# Minibinder designs against a Mesorhizobium glycosyltransferase

The target was a glycosyltransferase family 25 protein from an unclassified Mesorhizobium.

Target sequence: MFPNHVFSRICHVKVGYEDRERHIVKEFSQRGVPVDWFVDHDVPDLSEADRQSRLKRAEISLARKHIGIWDDFLRTEKQFCLVFEDDVFLSPNFVTRLNDCIRELTAERQAVVYWETAVITTHPG

Starting binder sequence: MISIVSLMSKDGLKLRPGPYNDDKESKKYIEKFLEILIKISEEEPNISEKIKKMVKKSYKEVVS

Predicted complex (target, then binder):
């Protein structure tokens, strides 16, 4: 089962990406992962300063979405925050692997090992 | 195309590309994304200092 102590959100573009919306709903429901959208900070919502940056607008948008989700997470009592992009593919046993990763992190008392041992998401070749 | 999944805990932030993108190109992409996160987090006065510290910590881990 999806872990209770994990806050999760999906970065999603509100308009023009309905195919991605359908993809995520199918992908996540098949694995028992909650579908909780985060739709703030789309490219049209960016400030004029952001629009004039040397950075690509899509990169700024994605970064601001992550920061917004993390800020929301910090206002909860959840212990972990998991952020997805809206074009991810999940392994068939994603929830099992996620629980394994969280158990390892908890047992090592906040070890930095998670990145090297995580088995999260696949991208179709 | 590289999709990112991130996991944040009280001890830090980890960014992972999908399992098929665990190579030097994926690491450069993560490094670049962390640089963008640092820039934006420093520009926003209302962003939690905890987020700013975690992003900087993650960047140092990636580049070291």
């Amino acid at each position: 089962m999806f872990p209770n102590h994990v806050f999760s959100r999906i970065c999603h573009v509100k308009v023009g990406y309905e195919d991605r919306e359908r993809h995520i709903v199918k992908e996540f429901s098949q694995r028992g992962v909650p579908v909780d959208w985060f739709v703030d900070h789309d490219v049209p919502d960016l400030s004029e300063a952001d629009r004039q940056s040397r950075l690509k607008r899509a990169e700024i948008s994605l970064a601001r979405k992550h920061i917004g989700i993390w800020d929301d997470f910090l206002r909860t009592e959840k212990q972990f925050c998991l952020v997805f992009e809206d074009d991810v593919f999940l392994s068939p046993n994603f929830v099992t692997r996620l629980n394994d990763c969280i158990r390892e992190l908890t047992a090592e008392r906040q070890a930095v090992v998670y990145w090297e041992t995580a088995v999260i998401t696949t991208h179709p070749g | 195309m590289i999709s990112i999944v991130s996991l944040m805990s009280k001890d830090g932030l980890k960014l992972r590309p999908g399992p098929y993108n665990d190579d030097k190109e994926s690491k450069k992409y993560i490094e670049k994304f962390l640089e963008i996160l640092i820039k934006i987090s420093e520009e926003e006065p209302n962003i939690s200092e905890k987020i700013k510290k975690m992003v900087k910590k993650s960047y140092k881990e990636v580049v070291s």

All structures and binding effects were predicted computationally, and none was measured.

## The helices, strands and linking loops

By the model's reckoning, I40L/E44L bound far more weakly than its parent, the starting binder, and was dropped. Binder I40, in the first helix, had packed against target I60, R64 and I67, whereas leucine reached I60 and A63. In the following loop, E44 had formed a salt bridge with target R64; L44 lay against target D50 instead. New hydrogen bonds nearby apparently did not compensate for the lost charge pair and altered packing, although the edits could not be judged separately.

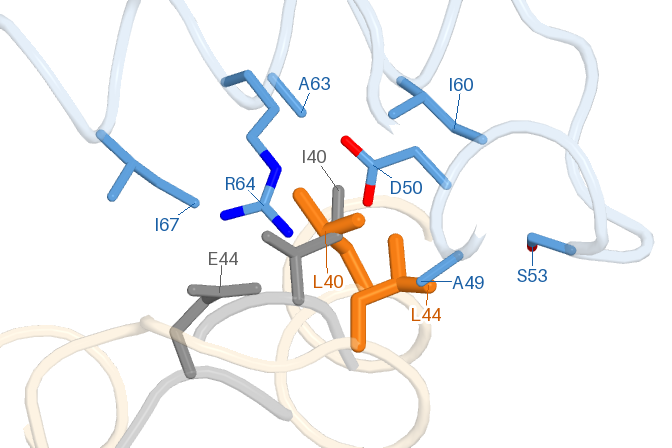
I40L/E44L near target I60, R64 and I67, with old side chains gray, new ones orange and target residues blue. Here and below, any dashes link polar atoms that lie close in one sampled model; some don't hold up in repeat predictions, and the text doesn't count them.

Predicted binding fell with L15F/I51V, and the parent was kept. Binder I51, in the second helix, had contacted target W70, D71 and L74, but the shorter valine reached only W70. In the second strand, L15 had grazed target W115, and phenylalanine found no lasting partner. The binder also shifted, losing the contact between its L13 and target W70. Reduced hydrophobic coverage was a plausible cause, though either edit could have been responsible.

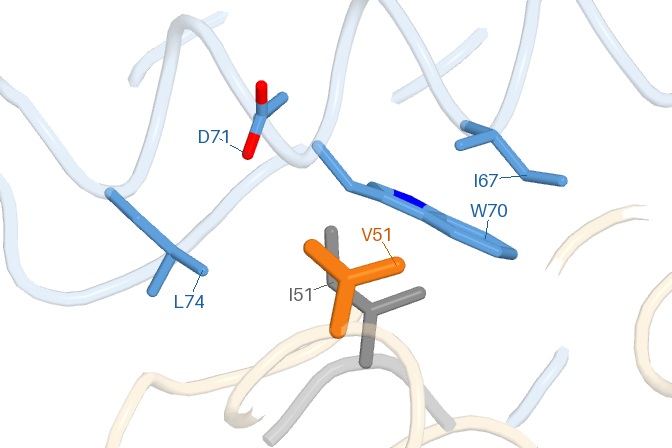
I51V beside target W70, D71 and L74.

S9N was flagged by the model as probably looser than the parent and was not retained. Serine and asparagine both packed against target F80 from the binder's first strand. The only contact lost was the packing of binder E44 against target R64, far from the edit, so the contacts offered little explanation.

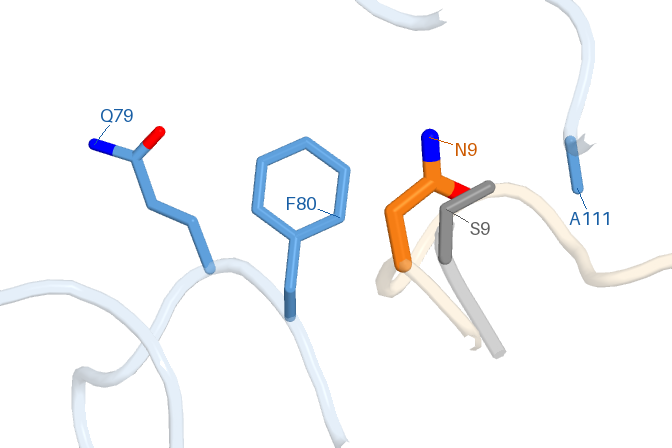
S9N beside target Q79 and F80.

With D11E/L37R in place, the binder was predicted to fall far short of the parent, which was kept. Binder position 11, in the loop between the strands, stayed at the fringe of target R109. In the first helix, R37 contacted the same target residues as L37 had: A63, I67 and W70. The binder nevertheless moved on the target. Burying a charge in this nonpolar patch was probably costly, although L37R was not tested alone.

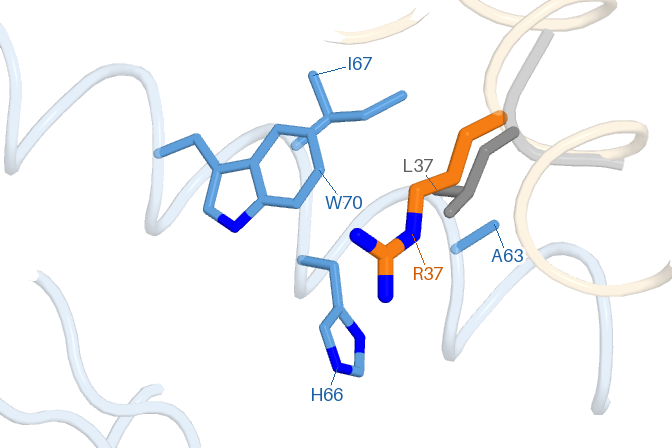
L37R against target A63, I67 and W70.

## The second strand

The model rated L13E/P17Y a weaker binder than the parent, and it was discarded. Binder L13 had packed against target W70, while glutamate made no stable contact. P17 had only brushed target W115 and I120; tyrosine packed against target Y114 in a shifted binding mode. The loss could have come from withdrawing a hydrophobic partner from the tryptophan, from removing proline's backbone restraint, or from both.

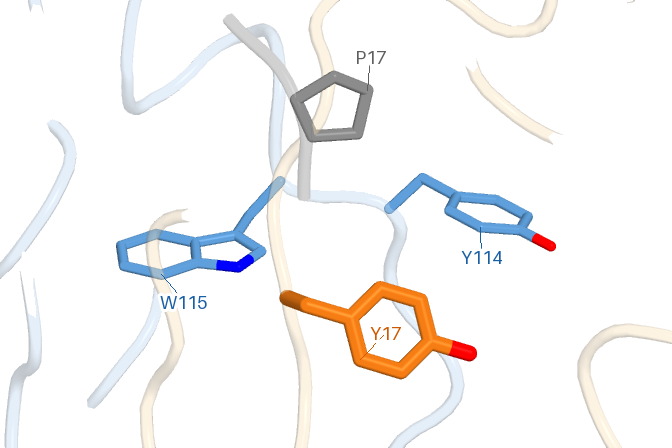
P17Y near target Y114 and W115, with the old binder superimposed on the new pose.

For G18S, predicted binding moved upward, and this design became the parent. Binder G18 had made only glancing contact with target I120. Serine lay lightly against a wider patch comprising target V88, F89, I120 and T121. No firm new contact explained the gain, but serine may have filled a small gap or steadied the strand, being less flexible than glycine.

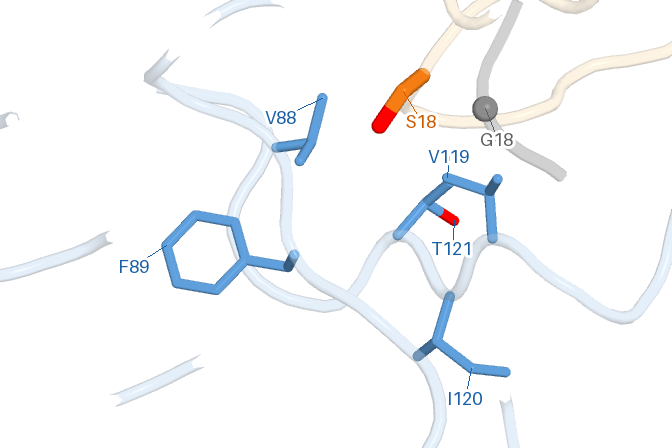
G18S near target V88, F89, I120 and T121.

## The first strand and the helical face

I4L/K32R was probably indistinguishable from the parent in predicted binding and was not carried forward. In the binder's first strand, L4 kept the hydrogen bond that I4 had made to target E85 through its own backbone, and added backbone pairing and packing with that residue. In the first helix, R32 preserved the salt bridge from K32 to target E59. Both edits conserved side-chain chemistry, consistent with the unchanged outcome.

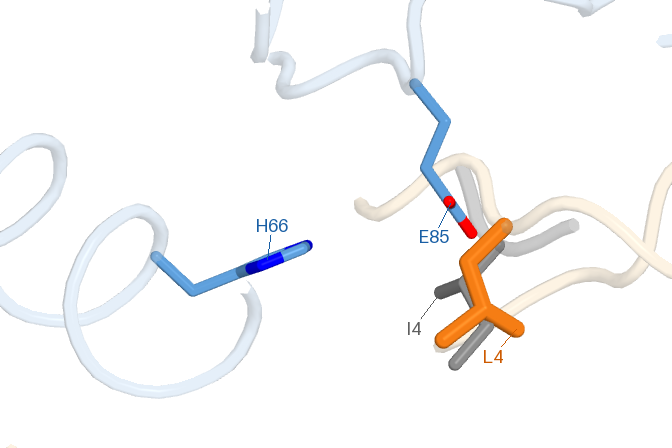
I4L near target H66 and E85.

With I36V in place, the binder matched the parent in the model, and the parent stayed. Valine packed against target L55 and E59 from the first helix, as isoleucine had, suggesting that the extra carbon was dispensable. Elsewhere, binder K32 lost its salt bridge to target E59, while binder I4 gained backbone pairing with target E85.

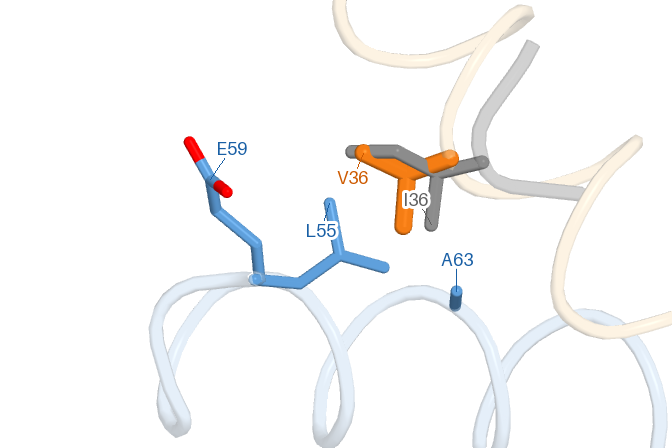
I36V beside target L55, E59 and A63.

S9N, now made on the parent carrying G18S, was again computed to be the weaker binder and was dropped. Contact with target F80 persisted, and no other contacts changed. The repeated result suggested that asparagine fitted this strand position less well than serine, although the contacts did not show why.

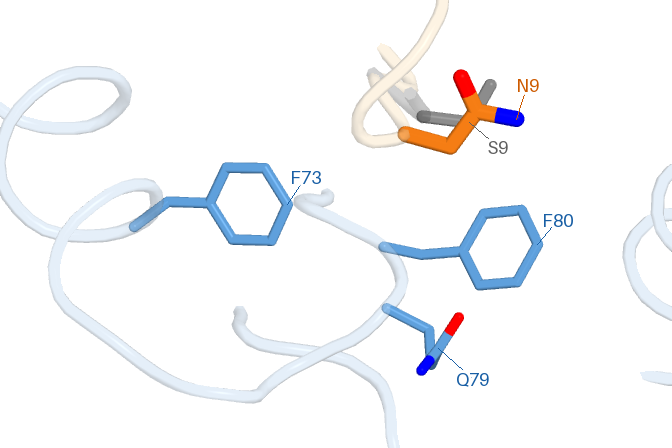
S9N near target F73, Q79 and F80.

The predicted effect of K32A on binding was downward, so lysine was retained. Alanine could not replace the salt bridge to target E59 and had no steady contact with the target. Together with the tolerance of arginine, this suggested that a positive charge was useful here. The bridge itself was not indispensable, since the I36V design had lost it without a net penalty.

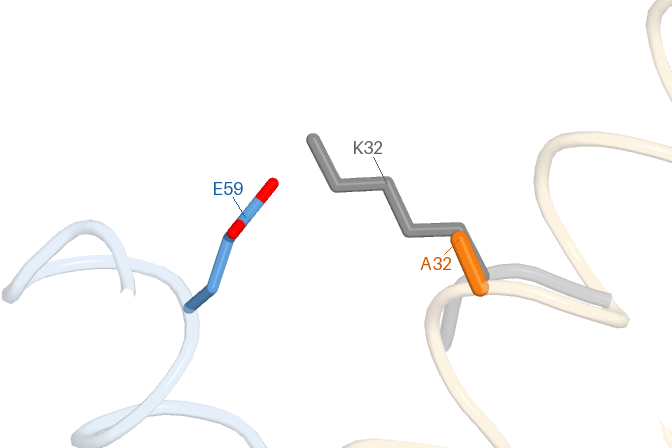
K32A opposite target E59.

The model marked K39E/K50F as probably tighter than the parent, and both edits were carried forward. In the binder's first helix, K39 had packed against target L55, which glutamate only skimmed. In the second helix, F50 took over the contact of K50 with target L74, and an aromatic ring plausibly suited that leucine better. Farther away, binder R16 gained hydrogen bonds to the backbone of target W115 and A118, and binder P19 packed against target H123. Neither edit was tested alone, so the gain could not be assigned.

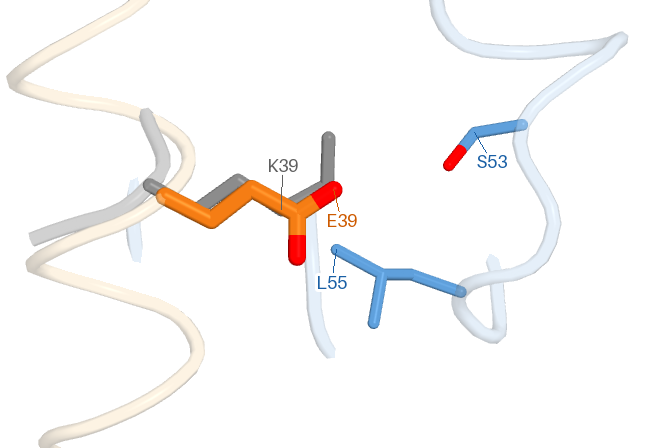
K39E near target S53 and L55.

## The strands and the loop between the helices

Carrying P17L, the binder was predicted to underperform the new parent, and the edit was rejected. Both proline and leucine made only marginal contact with target T121, so the contacts did not account for the decline. Proline may have mattered more for shaping the binder's second strand than for touching the target.

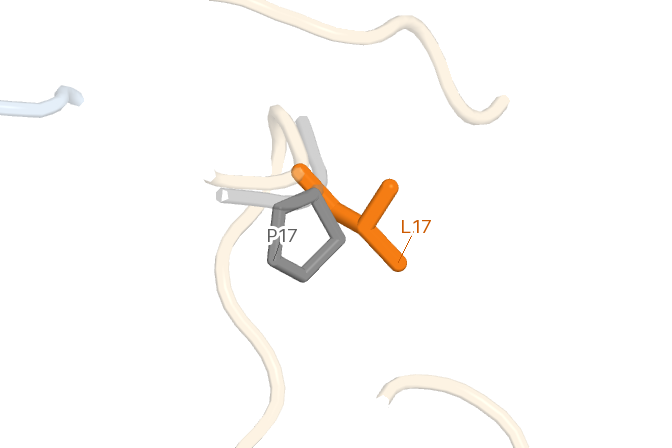
P17L, with no target residue close enough to be drawn.

By the model's estimate, S9L bound far more weakly than the parent and was discarded. Leucine still packed against target F80, but the binder was displaced. Its K14 lost contact with target W115, and its R16 lost the hydrogen bonds to the backbone of target W115 and A118. Taken with S9N, this suggested that position 9 had little room for a larger side chain, whether polar or hydrophobic.

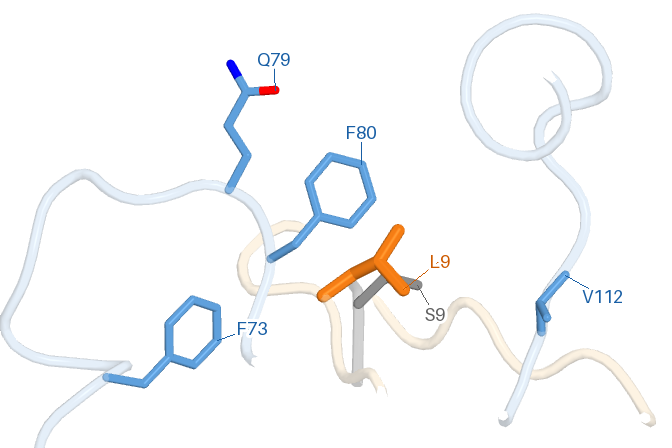
S9L near target F73, Q79, F80 and V112.

Predicted binding also went down with P17Q, leaving the parent in place. Glutamine grazed target I120, where proline had grazed T121. The binder's neighboring residues lost hydrogen bonds: R16 to the backbone of target W115 and A118, and S18 to target T121. Every design that replaced P17 had fared worse, consistent with proline holding this segment in a useful conformation.

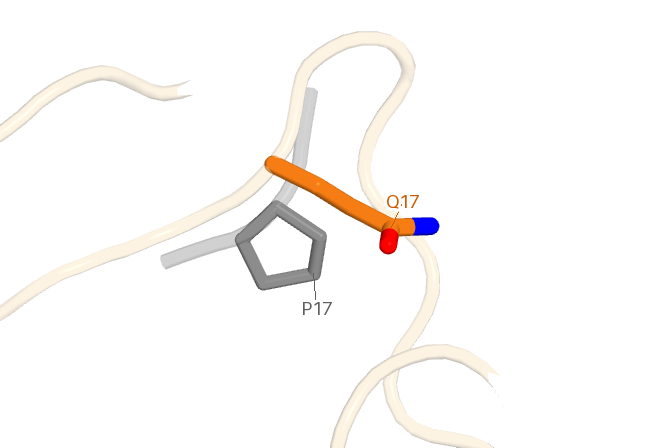
P17Q, with no target residue near enough to be shown.

E44R was predicted to be looser than the parent and was not kept. The edit replaced the binder loop's salt bridge to target R64 with two positive charges in close proximity. Binder R16 also lost its hydrogen bonds to the target backbone. Repulsion was a likely contributor, and the result agreed with the earlier I40L/E44L design in favoring an acidic residue here.

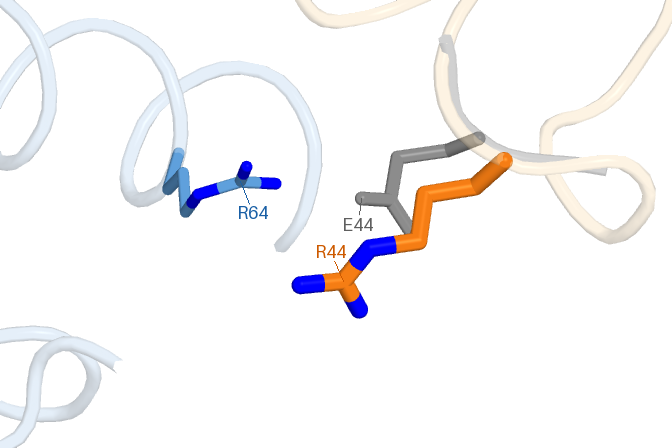
E44R beside target R64.

With S18N in place, the binder fell below the parent in the predictions, so serine remained. In this parent, binder S18 packed against target T121 and hydrogen-bonded to it. Asparagine instead packed against target V88 and bonded to the backbone of target F89. Binder R16 lost its bond to target A118, and binder P19 lost contact with target H123. The larger side chain appeared to gain new partners at its neighbors' expense.

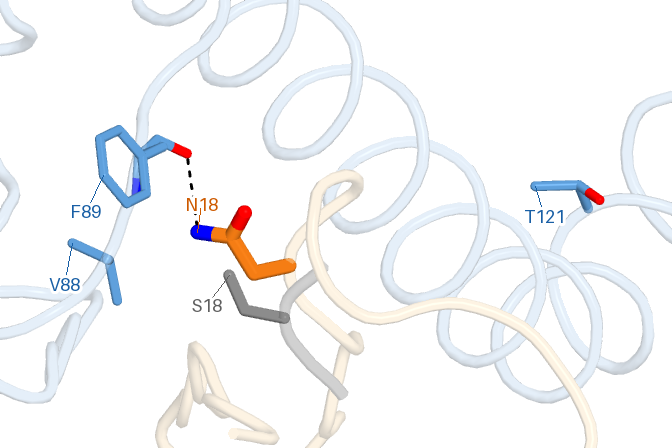
S18N near target V88, F89 and T121.

## The interface as a whole

The best design carried G18S/K39E/K50F. It was predicted to bind far better than the starting binder, with a confidently modelled interface.

Final binder sequence: MISIVSLMSKDGLKLRPSPYNDDKESKKYIEKFLEILIEISEEEPNISEFIKKMVKKSYKEVVS

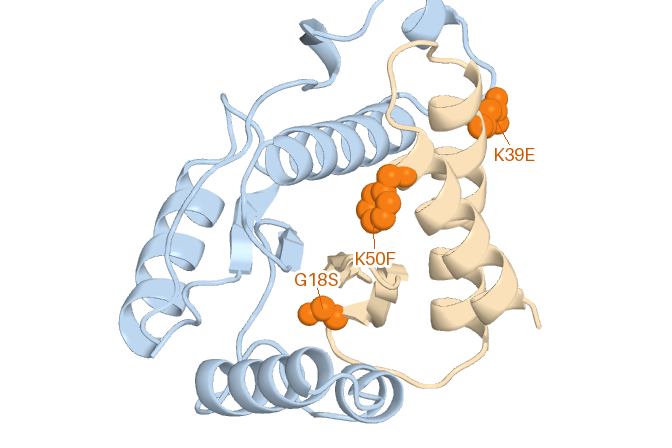
The final complex, with the target pale blue, the binder pale orange and the side chains of G18S/K39E/K50F as orange spheres.

The predictions favored a binder whose first strand paired with the target's, through backbone bonds from binder S6 and M8 to target V83 and C81. Hydrophobic binder residues M8, L13, F33, L37, I40, I47 and I51 covered the target helix carrying A63, I67, W70 and L74, although several were never edited and none was edited alone. Phenylalanine at binder position 50, against target L74, was favored in combination with E39.

At the margins, the predictions favored an acidic residue at binder position 44 facing target R64, and a basic one at 32 facing target E59. They also favored a small serine at 9, proline at 17 and serine at 18, with binder R16 and S18 hydrogen-bonded to the target stretch from W115 to T121. Conservative edits at binder positions 4, 32 and 36 were tolerated. The changes to avoid, by these predictions, were larger side chains at 9 or 18, replacement of P17, loss of either complementary charge and, less certainly, charged or shorter side chains against target W70.